# Design review: a nanobody against acidic phospholipase A2

Target, acidic phospholipase A2 from Deinagkistrodon acutus: SLIQFETLIMKVVKKSGMFWYSAYGCYCGWGGHGRPQDATDRCCFVHDCCYGKVTGCDPKMDSYTYSEENGDIVCGGDDPCKREICECDRVAAVCFRDNLDTYNSDTYWRYPTKNCQEEPDPC

Starting nanobody, numbered sequentially along the chain: QLQLVESGGGLVQAGGSMRLSCAASGSIGTYSTGWHRQAPGKQRELVAAIFLDLTDYDDSVKGRFTISRDNTKNTVYLQMNSLKVEDTAVYYCARVVLSSSGIVSYWGQGTQVTVSS

Folding the sequences together gives this model.
Amino acid sequence: SLIQFETLIMKVVKKSGMFWYSAYGCYCGWGGHGRPQDATDRCCFVHDCCYGKVTGCDPKMDSYTYSEENGDIVCGGDDPCKREICECDRVAAVCFRDNLDTYNSDTYWRYPTKNCQEEPDPC
Amino acid sequence: QLQLVESGGGLVQAGGSMRLSCAASGSIGTYSTGWHRQAPGKQRELVAAIFLDLTDYDDSVKGRFTISRDNTKNTVYLQMNSLKVEDTAVYYCARVVLSSSGIVSYWGQGTQVTVSS
């Protein structure tokens, strides 16, 4: 669920996803057009692609099962579809953390839609 | 419709303490609350955020500021201790609500905090 995605971002990145990743670049938040602009925006592009492959459950509303081991998120539970959502969210949170060094709110926060008109990469 | 009312700002001497409140009127769903500040000539910046029992603090305020929530009063607080002149700003409360139709943000009117040396 989106509640769990925010939770994973806060646990892994130590940043609020709603305030850091909800309106960033071409793909973070309400996204999906153009080319990803930097590494963080590419995290969101991949996450959007990951959600697009999910069928049979709702990435926004359905809750998944996970545990924490040595600071890592481990996806679990019996439902393969919900486990897929969890993996999408886990990978995105790790991606955000690993790319904090190039995160640039001055350039990419509330990035103008007109700059997202390039041909998108395939998922 | 959600309305946010900030209170608690004012003038305080450096080293002092102040508590800001952000009260919500109206329906409350699942949401994140953030305190932002904007000093003269500067961009608005996130100071602290709270979601459930998880918190995010800007490095400049860690150890001095504490964000907390009282769900019975629909209120989020920012306790500011060991205040510095550089903490002088207009402080804004924001809430971001998750819904099936997207992410909706609500902002308070802002409250002035002035720290004198």

All structures and binding effects described here were computed and would need testing by experiment.

## 1. Mutant A49W, F51I, D56Y

Three CDR2 residues were replaced. Ala49 had rested on target Phe19, and Phe51 on target Ile3, Glu6, Met10 and Met18. Asp56 had met target Lys15 and hydrogen-bonded to the Ser16 backbone.

Predicted affinity fell sharply, and the starting design was kept. The complex could not be modelled reliably. Tryptophan may have crowded target Phe19, or isoleucine covered less surface than the ring it replaced.

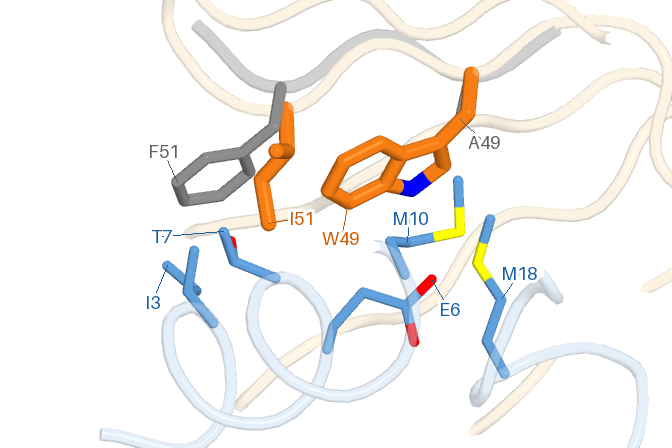
A49W and F51I near target Ile3, Met10 and Met18, with the old binder laid onto the new pose, old side chains gray, new ones orange and target residues blue. Throughout, dashed lines are the polar contacts of just the one model drawn; the description keeps to bonds found in a majority of the models.

## 2. Mutant D56V, S105I

Binder Asp56 lay against the target loop at Lys15 and Ser16, while CDR3 Ser105 had no consistent partner.

Predicted affinity hardly moved, and neither replacement was kept. Val56 traded the hydrogen bond for contact with target Met10, Lys14 and Lys15, and Ile105 only grazed target Ser22. Binder Gln43 reached target Asp106, while binder Leu98 lost target Leu2. Gains and losses probably cancelled.

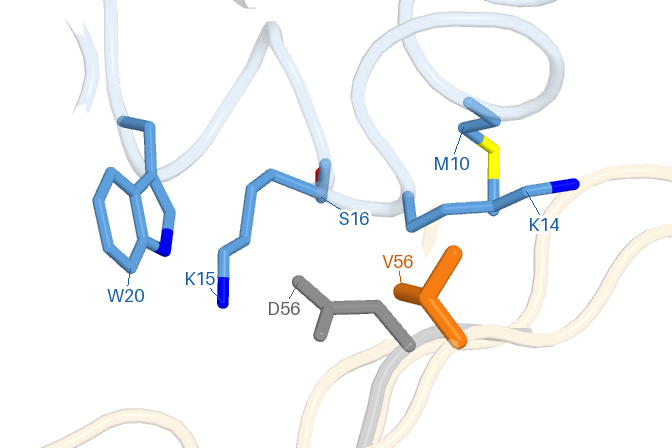
D56V beside target Met10, Lys14, Lys15 and Ser16.

## 3. Mutant L54Q, A94W

CDR2 Leu54 had lain along a target helix at Thr7, Met10 and Lys11, and CDR3 Ala94 had touched target Phe19.

The pair was expected to hurt binding greatly and was dropped. No dependable structure emerged. Polar glutamine may have suited the helix poorly, or tryptophan lacked room beside target Phe19.

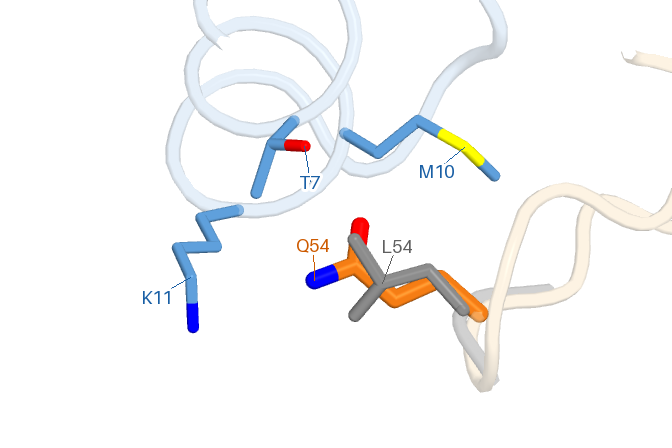
L54Q with target Thr7, Met10 and Lys11.

## 4. Mutant V96A, I103V

Two CDR3 side chains were shortened. Val96 had contacted target Met18 and Phe19, while Ile103 had only brushed target Ser22.

Predicted affinity rose, making this the best design so far. Ala96 kept both partners, and Val103 settled against target Met18 and Ser22. Smaller nonpolar side chains may have let CDR3 sit closer, though neither replacement was tested alone.

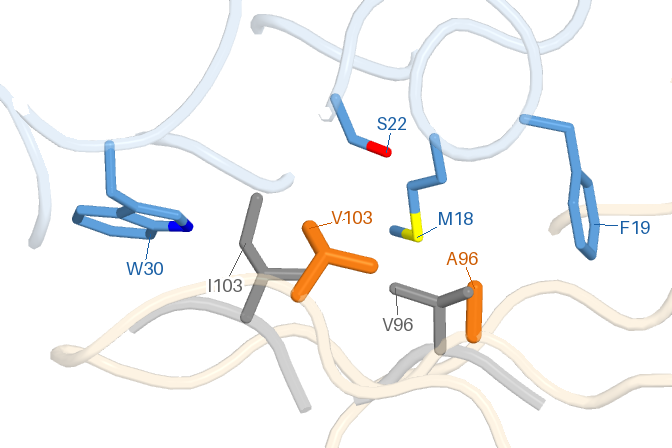
V96A and I103V near target Met18, Phe19 and Ser22.

## 5. Mutant T33S, D56S, S101R

CDR1 Thr33 and CDR3 Ser101 had lightly touched target Phe19 and Trp30, respectively. Binder Asp56 had engaged target Lys15 and Ser16.

The mutant was set aside because predicted affinity fell. Ser33 and Arg101 stayed peripheral, and Ser56 made only faint contacts. Binder Ala49 lost target Phe19, although binder Ser32 and Gln43 gained hydrogen bonds to target Ser16 and Asp106. Looser packing may have outweighed those bonds.

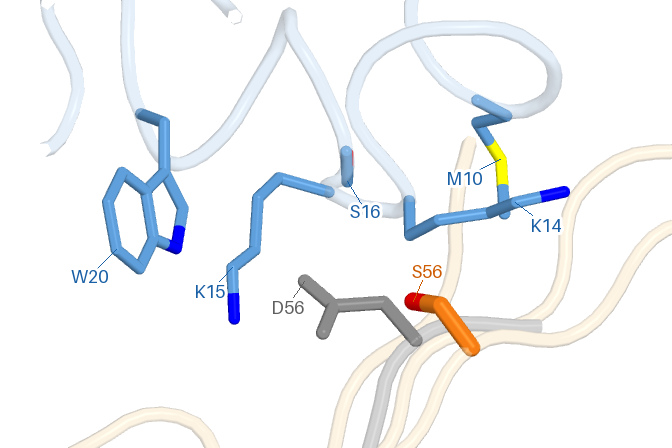
D56S beside target Lys14, Lys15 and Ser16.

## 6. Mutant T30N, T33S

In CDR1, Thr30 had leaned on target Ile3, and Thr33 had skimmed target Phe19.

With predicted affinity essentially level, the best design so far stood. Both new residues kept the old contacts. Binder Ser100 and Ser101 gained backbone hydrogen bonds to target Lys60 and Trp30, without evident benefit. The two CDR1 positions seemed to tolerate these small polar alternatives.

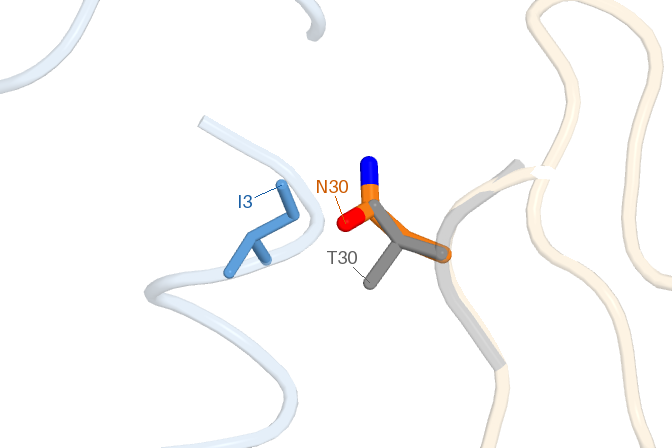
T30N next to target Ile3.

## 7. Mutant V103I, S105T

Binder Val103, which contacted target Met18 and Ser22, returned to isoleucine. Ser105, which had no stable partner, became threonine.

Little change in binding was expected, and the pair was not adopted. Ile103 held target Met18 but lost Ser22, Thr105 grazed target Phe19, and binder Ser100 gained a backbone hydrogen bond to target Lys60. This hinted that V96A mattered more in mutant 4, unless Thr105 masked a loss here.

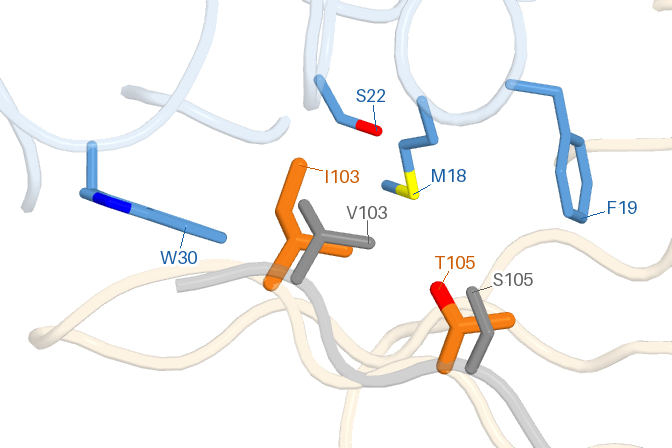
V103I and S105T near target Met18, Phe19 and Ser22.

## 8. Mutant F51Y, L52S, L54T

Three CDR2 residues became more polar. Phe51 had covered target Ile3, Glu6, Met10 and Met18, and Leu54 had covered Thr7, Met10 and Lys11. Binder Leu52 had just reached target Thr7.

A large fall in predicted affinity ruled the mutant out, and its placement on the target was uncertain. As with mutants 1 and 3, disturbing the hydrophobic cover of this helix was a plausible cause, but no single replacement could be blamed.

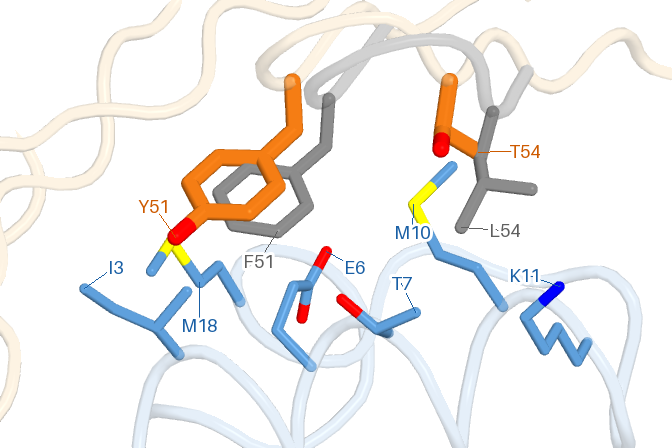
F51Y and L54T with target Ile3, Thr7, Met10 and Met18.

## 9. Mutant T30N, Y31S, S32A

In CDR1, Thr30 had contacted target Ile3, Tyr31 had made no lasting contact, and Ser32 had rested on target Met18.

Predicted affinity rose slightly, and all three replacements were carried forward. Asn30 kept target Ile3, Ser31 brushed target Met18, and Ala32 reached both Met18 and Phe19. Alanine plausibly suited that nonpolar pair better than serine, though its share was not isolated.

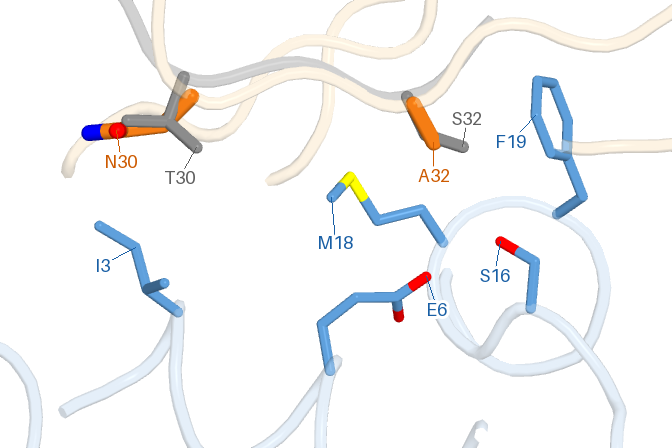
S32A and T30N near target Ile3, Met18 and Phe19.

## 10. Mutant T33S, D56S, S101R

The replacements of mutant 5 were applied to the updated design. Here binder Asp56 contacted target Lys14 and Lys15 and bonded to the Ser16 backbone. Binder Ser101 lay against target Trp30, and Thr33 grazed target Phe19.

Again they were expected to hurt and were discarded. Ser56 kept the lysines but lost the hydrogen bond, Arg101 barely reached target Trp30, and Ser33 stayed marginal. These losses probably outweighed new contacts from binder Gln43 and Leu46 to target Asp106 and Trp20.

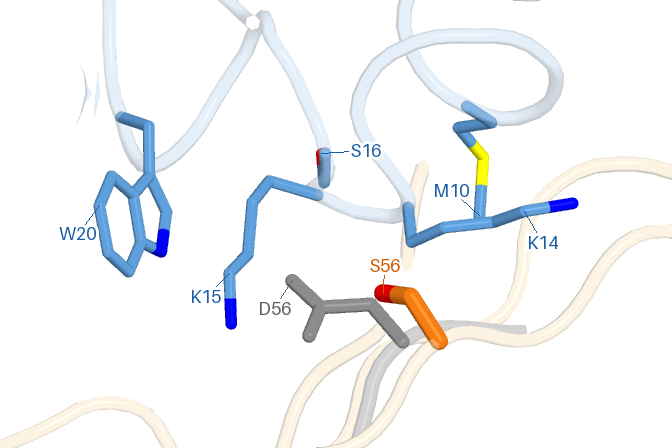
D56S with target Lys14, Lys15, Ser16 and Trp20.

## 11. Mutant T33S, T55I

CDR1 Thr33 and CDR2 Thr55 had made only glancing contact with target Phe19 and Met10, respectively.

Predicted affinity fell, so both threonines stayed. The new residues touched the same partners just as lightly, and binder Gln43 gained target Asp106. The contacts did not explain the loss.

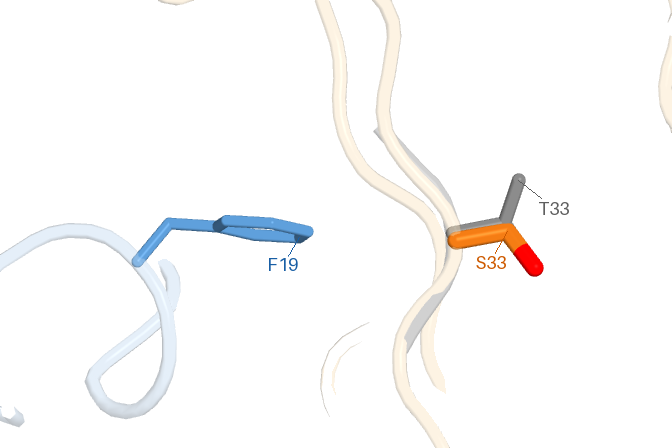
T33S next to target Phe19.

## 12. Mutant G34I, D56W

CDR1 Gly34 had sat at the edge of target Phe19. Binder Asp56 had engaged target Lys14, Lys15 and Ser16.

This mutant was rejected after a steep fall in predicted affinity. Without a trustworthy model of the complex, crowding could only be suspected, either from isoleucine where there had been no side chain or from tryptophan against the target loop.

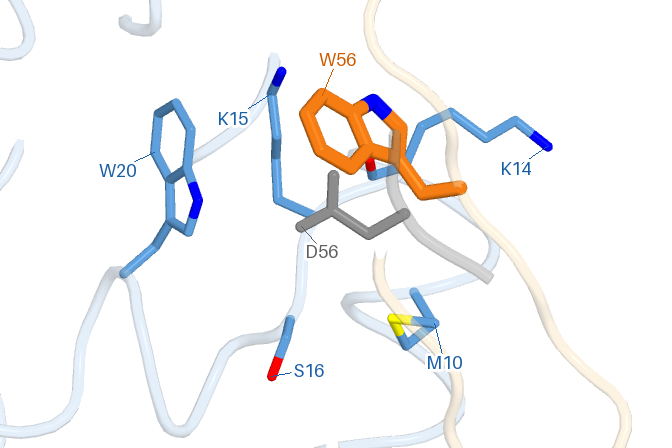
D56W beside target Met10, Lys14, Lys15 and Ser16.

## 13. Mutant D56V, S105I

The pair from mutant 2 was tried with the altered CDR1 and CDR3. Binder Asp56 still met target Lys14, Lys15 and the Ser16 backbone, and binder Ser105 still lacked a partner.

This time predicted affinity rose, and the mutant became the best design so far. Val56 contacted target Met10, Lys14 and Lys15 as in mutant 2, but Ile105 now lay against target Phe19 and Trp109. Binder Gln43 gained a hydrogen bond to target Asp106, while binder Ala32 lost target Phe19. Isoleucine's fit against two aromatic rings likely made the difference, perhaps because the intervening replacements had shifted how CDR3 sat.

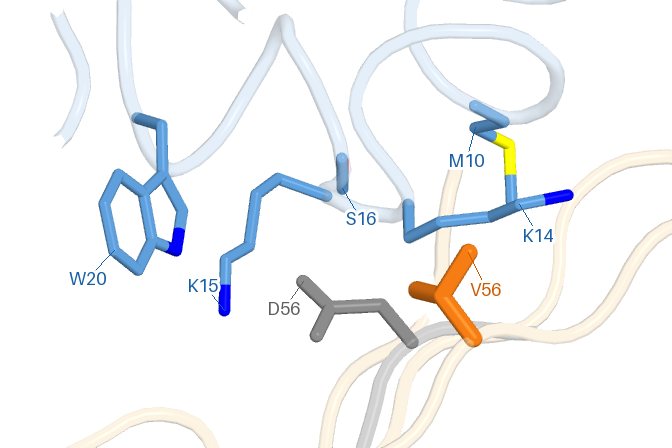
D56V with target Met10, Lys14 and Lys15.

## 14. Mutant V56D, I105D

Aspartate replaced binder Val56, which touched target Met10, Lys14 and Lys15, and binder Ile105, which touched target Phe19 and Trp109.

The change was expected to hurt and was not kept. Asp56 regained its bond to target Ser16, and Asp105 formed a salt bridge with target Arg110 but left the aromatic rings. Binder Ala32 and Ser100 picked up target Phe19 and Lys60, while Gln43 lost its bond to target Asp106. The salt bridge apparently could not repay the lost nonpolar packing.

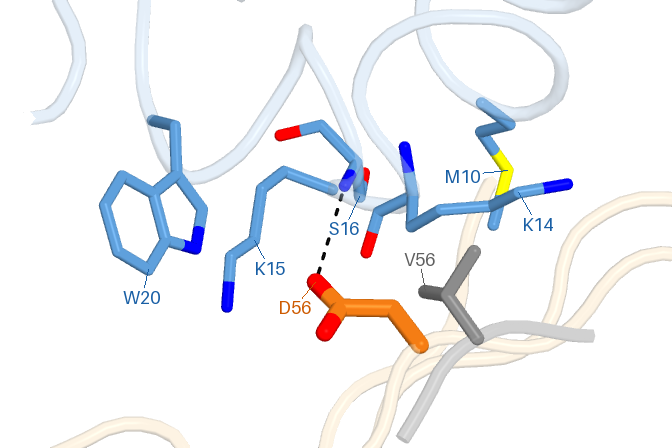
V56D beside target Lys14, Lys15 and Ser16.

## 15. Mutant S101L, V103Q

In CDR3, Ser101 had skimmed target Trp30, and Val103 had rested on target Met18 and Ser22.

Predicted affinity fell, leaving the best design so far unchanged. Leu101 made fuller contact with target Trp30, and Gln103 kept target Met18 while hydrogen-bonding to Ser22. These contacts offered no clear explanation, though stripping water from glutamine may have been costly.

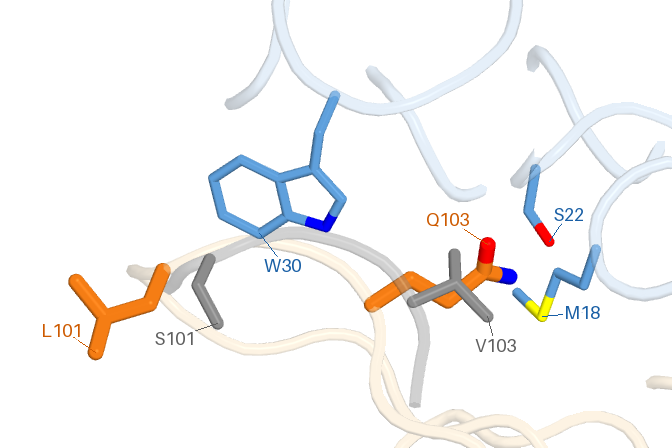
V103Q and S101L near target Met18, Ser22 and Trp30.

## 16. Mutant T33S, V56E

Binder Thr33 had brushed target Phe19, and binder Val56 had contacted target Met10, Lys14 and Lys15.

Predicted affinity held about steady, and the pair was not adopted. Ser33 remained peripheral. Glu56 touched target Lys15 and hydrogen-bonded to Trp20 and the Ser16 backbone. Binder Leu46 shifted from target Phe19 to Trp20, and binder Ala32 regained Phe19. Hydrogen bonding at position 56 seemed able to substitute for valine's packing.

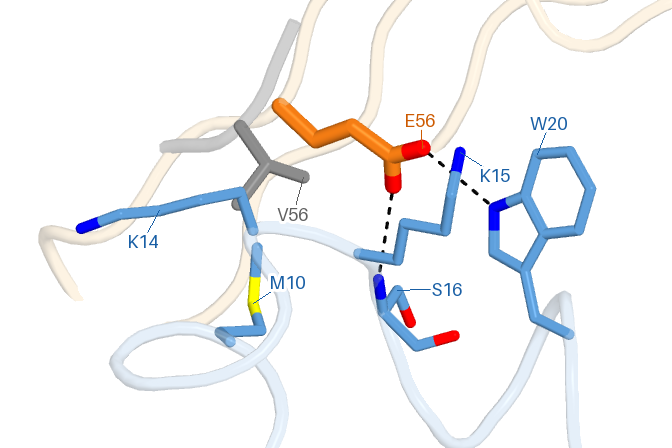
V56E with target Lys15, Ser16 and Trp20.

## The resulting design and what the target favors

Mutant 13 was the best overall, with predicted affinity far above that of the start and a confidently modelled interface. It carried T30N, Y31S, S32A, D56V, V96A, I103V and S105I.

Final sequence: QLQLVESGGGLVQAGGSMRLSCAASGSIGNSATGWHRQAPGKQRELVAAIFLDLTVYDDSVKGRFTISRDNTKNTVYLQMNSLKVEDTAVYYCARAVLSSSGVVIYWGQGTQVTVSS

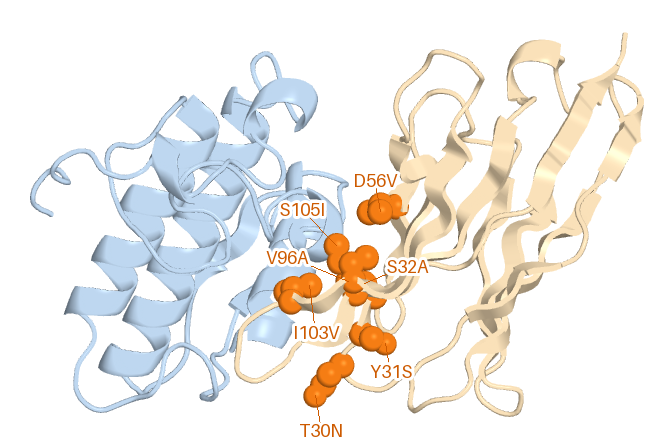
The final complex, with the target pale blue, the binder pale orange and side chains that differ from the start as orange spheres.

The predictions favored a close nonpolar fit around target Met18 and Phe19. Binder Ala49, Ala94 and Ala96 supplied small side chains there, alongside framework His36 and Leu46, with valine or isoleucine at 103. Binder Phe51 and Leu54 covered the target helix from Ile3 to Lys11, and every mutant that altered either fared far worse, always with other replacements present.

Isoleucine was favored at binder position 105 once it could reach target Phe19 and Trp109. Position 56 appeared to accept either valine for packing or an acidic residue that bonded to the target's Ser16 backbone, whereas both mutants with serine there lost ground.

The predictions argued against combinations that put bulk at binder positions 34, 49 or 94, or polar side chains at 54, 103 or 105. Extra hydrogen bonds and salt bridges were poor guides to improvement, and a pair of replacements that was neutral in one design was expected to help in another.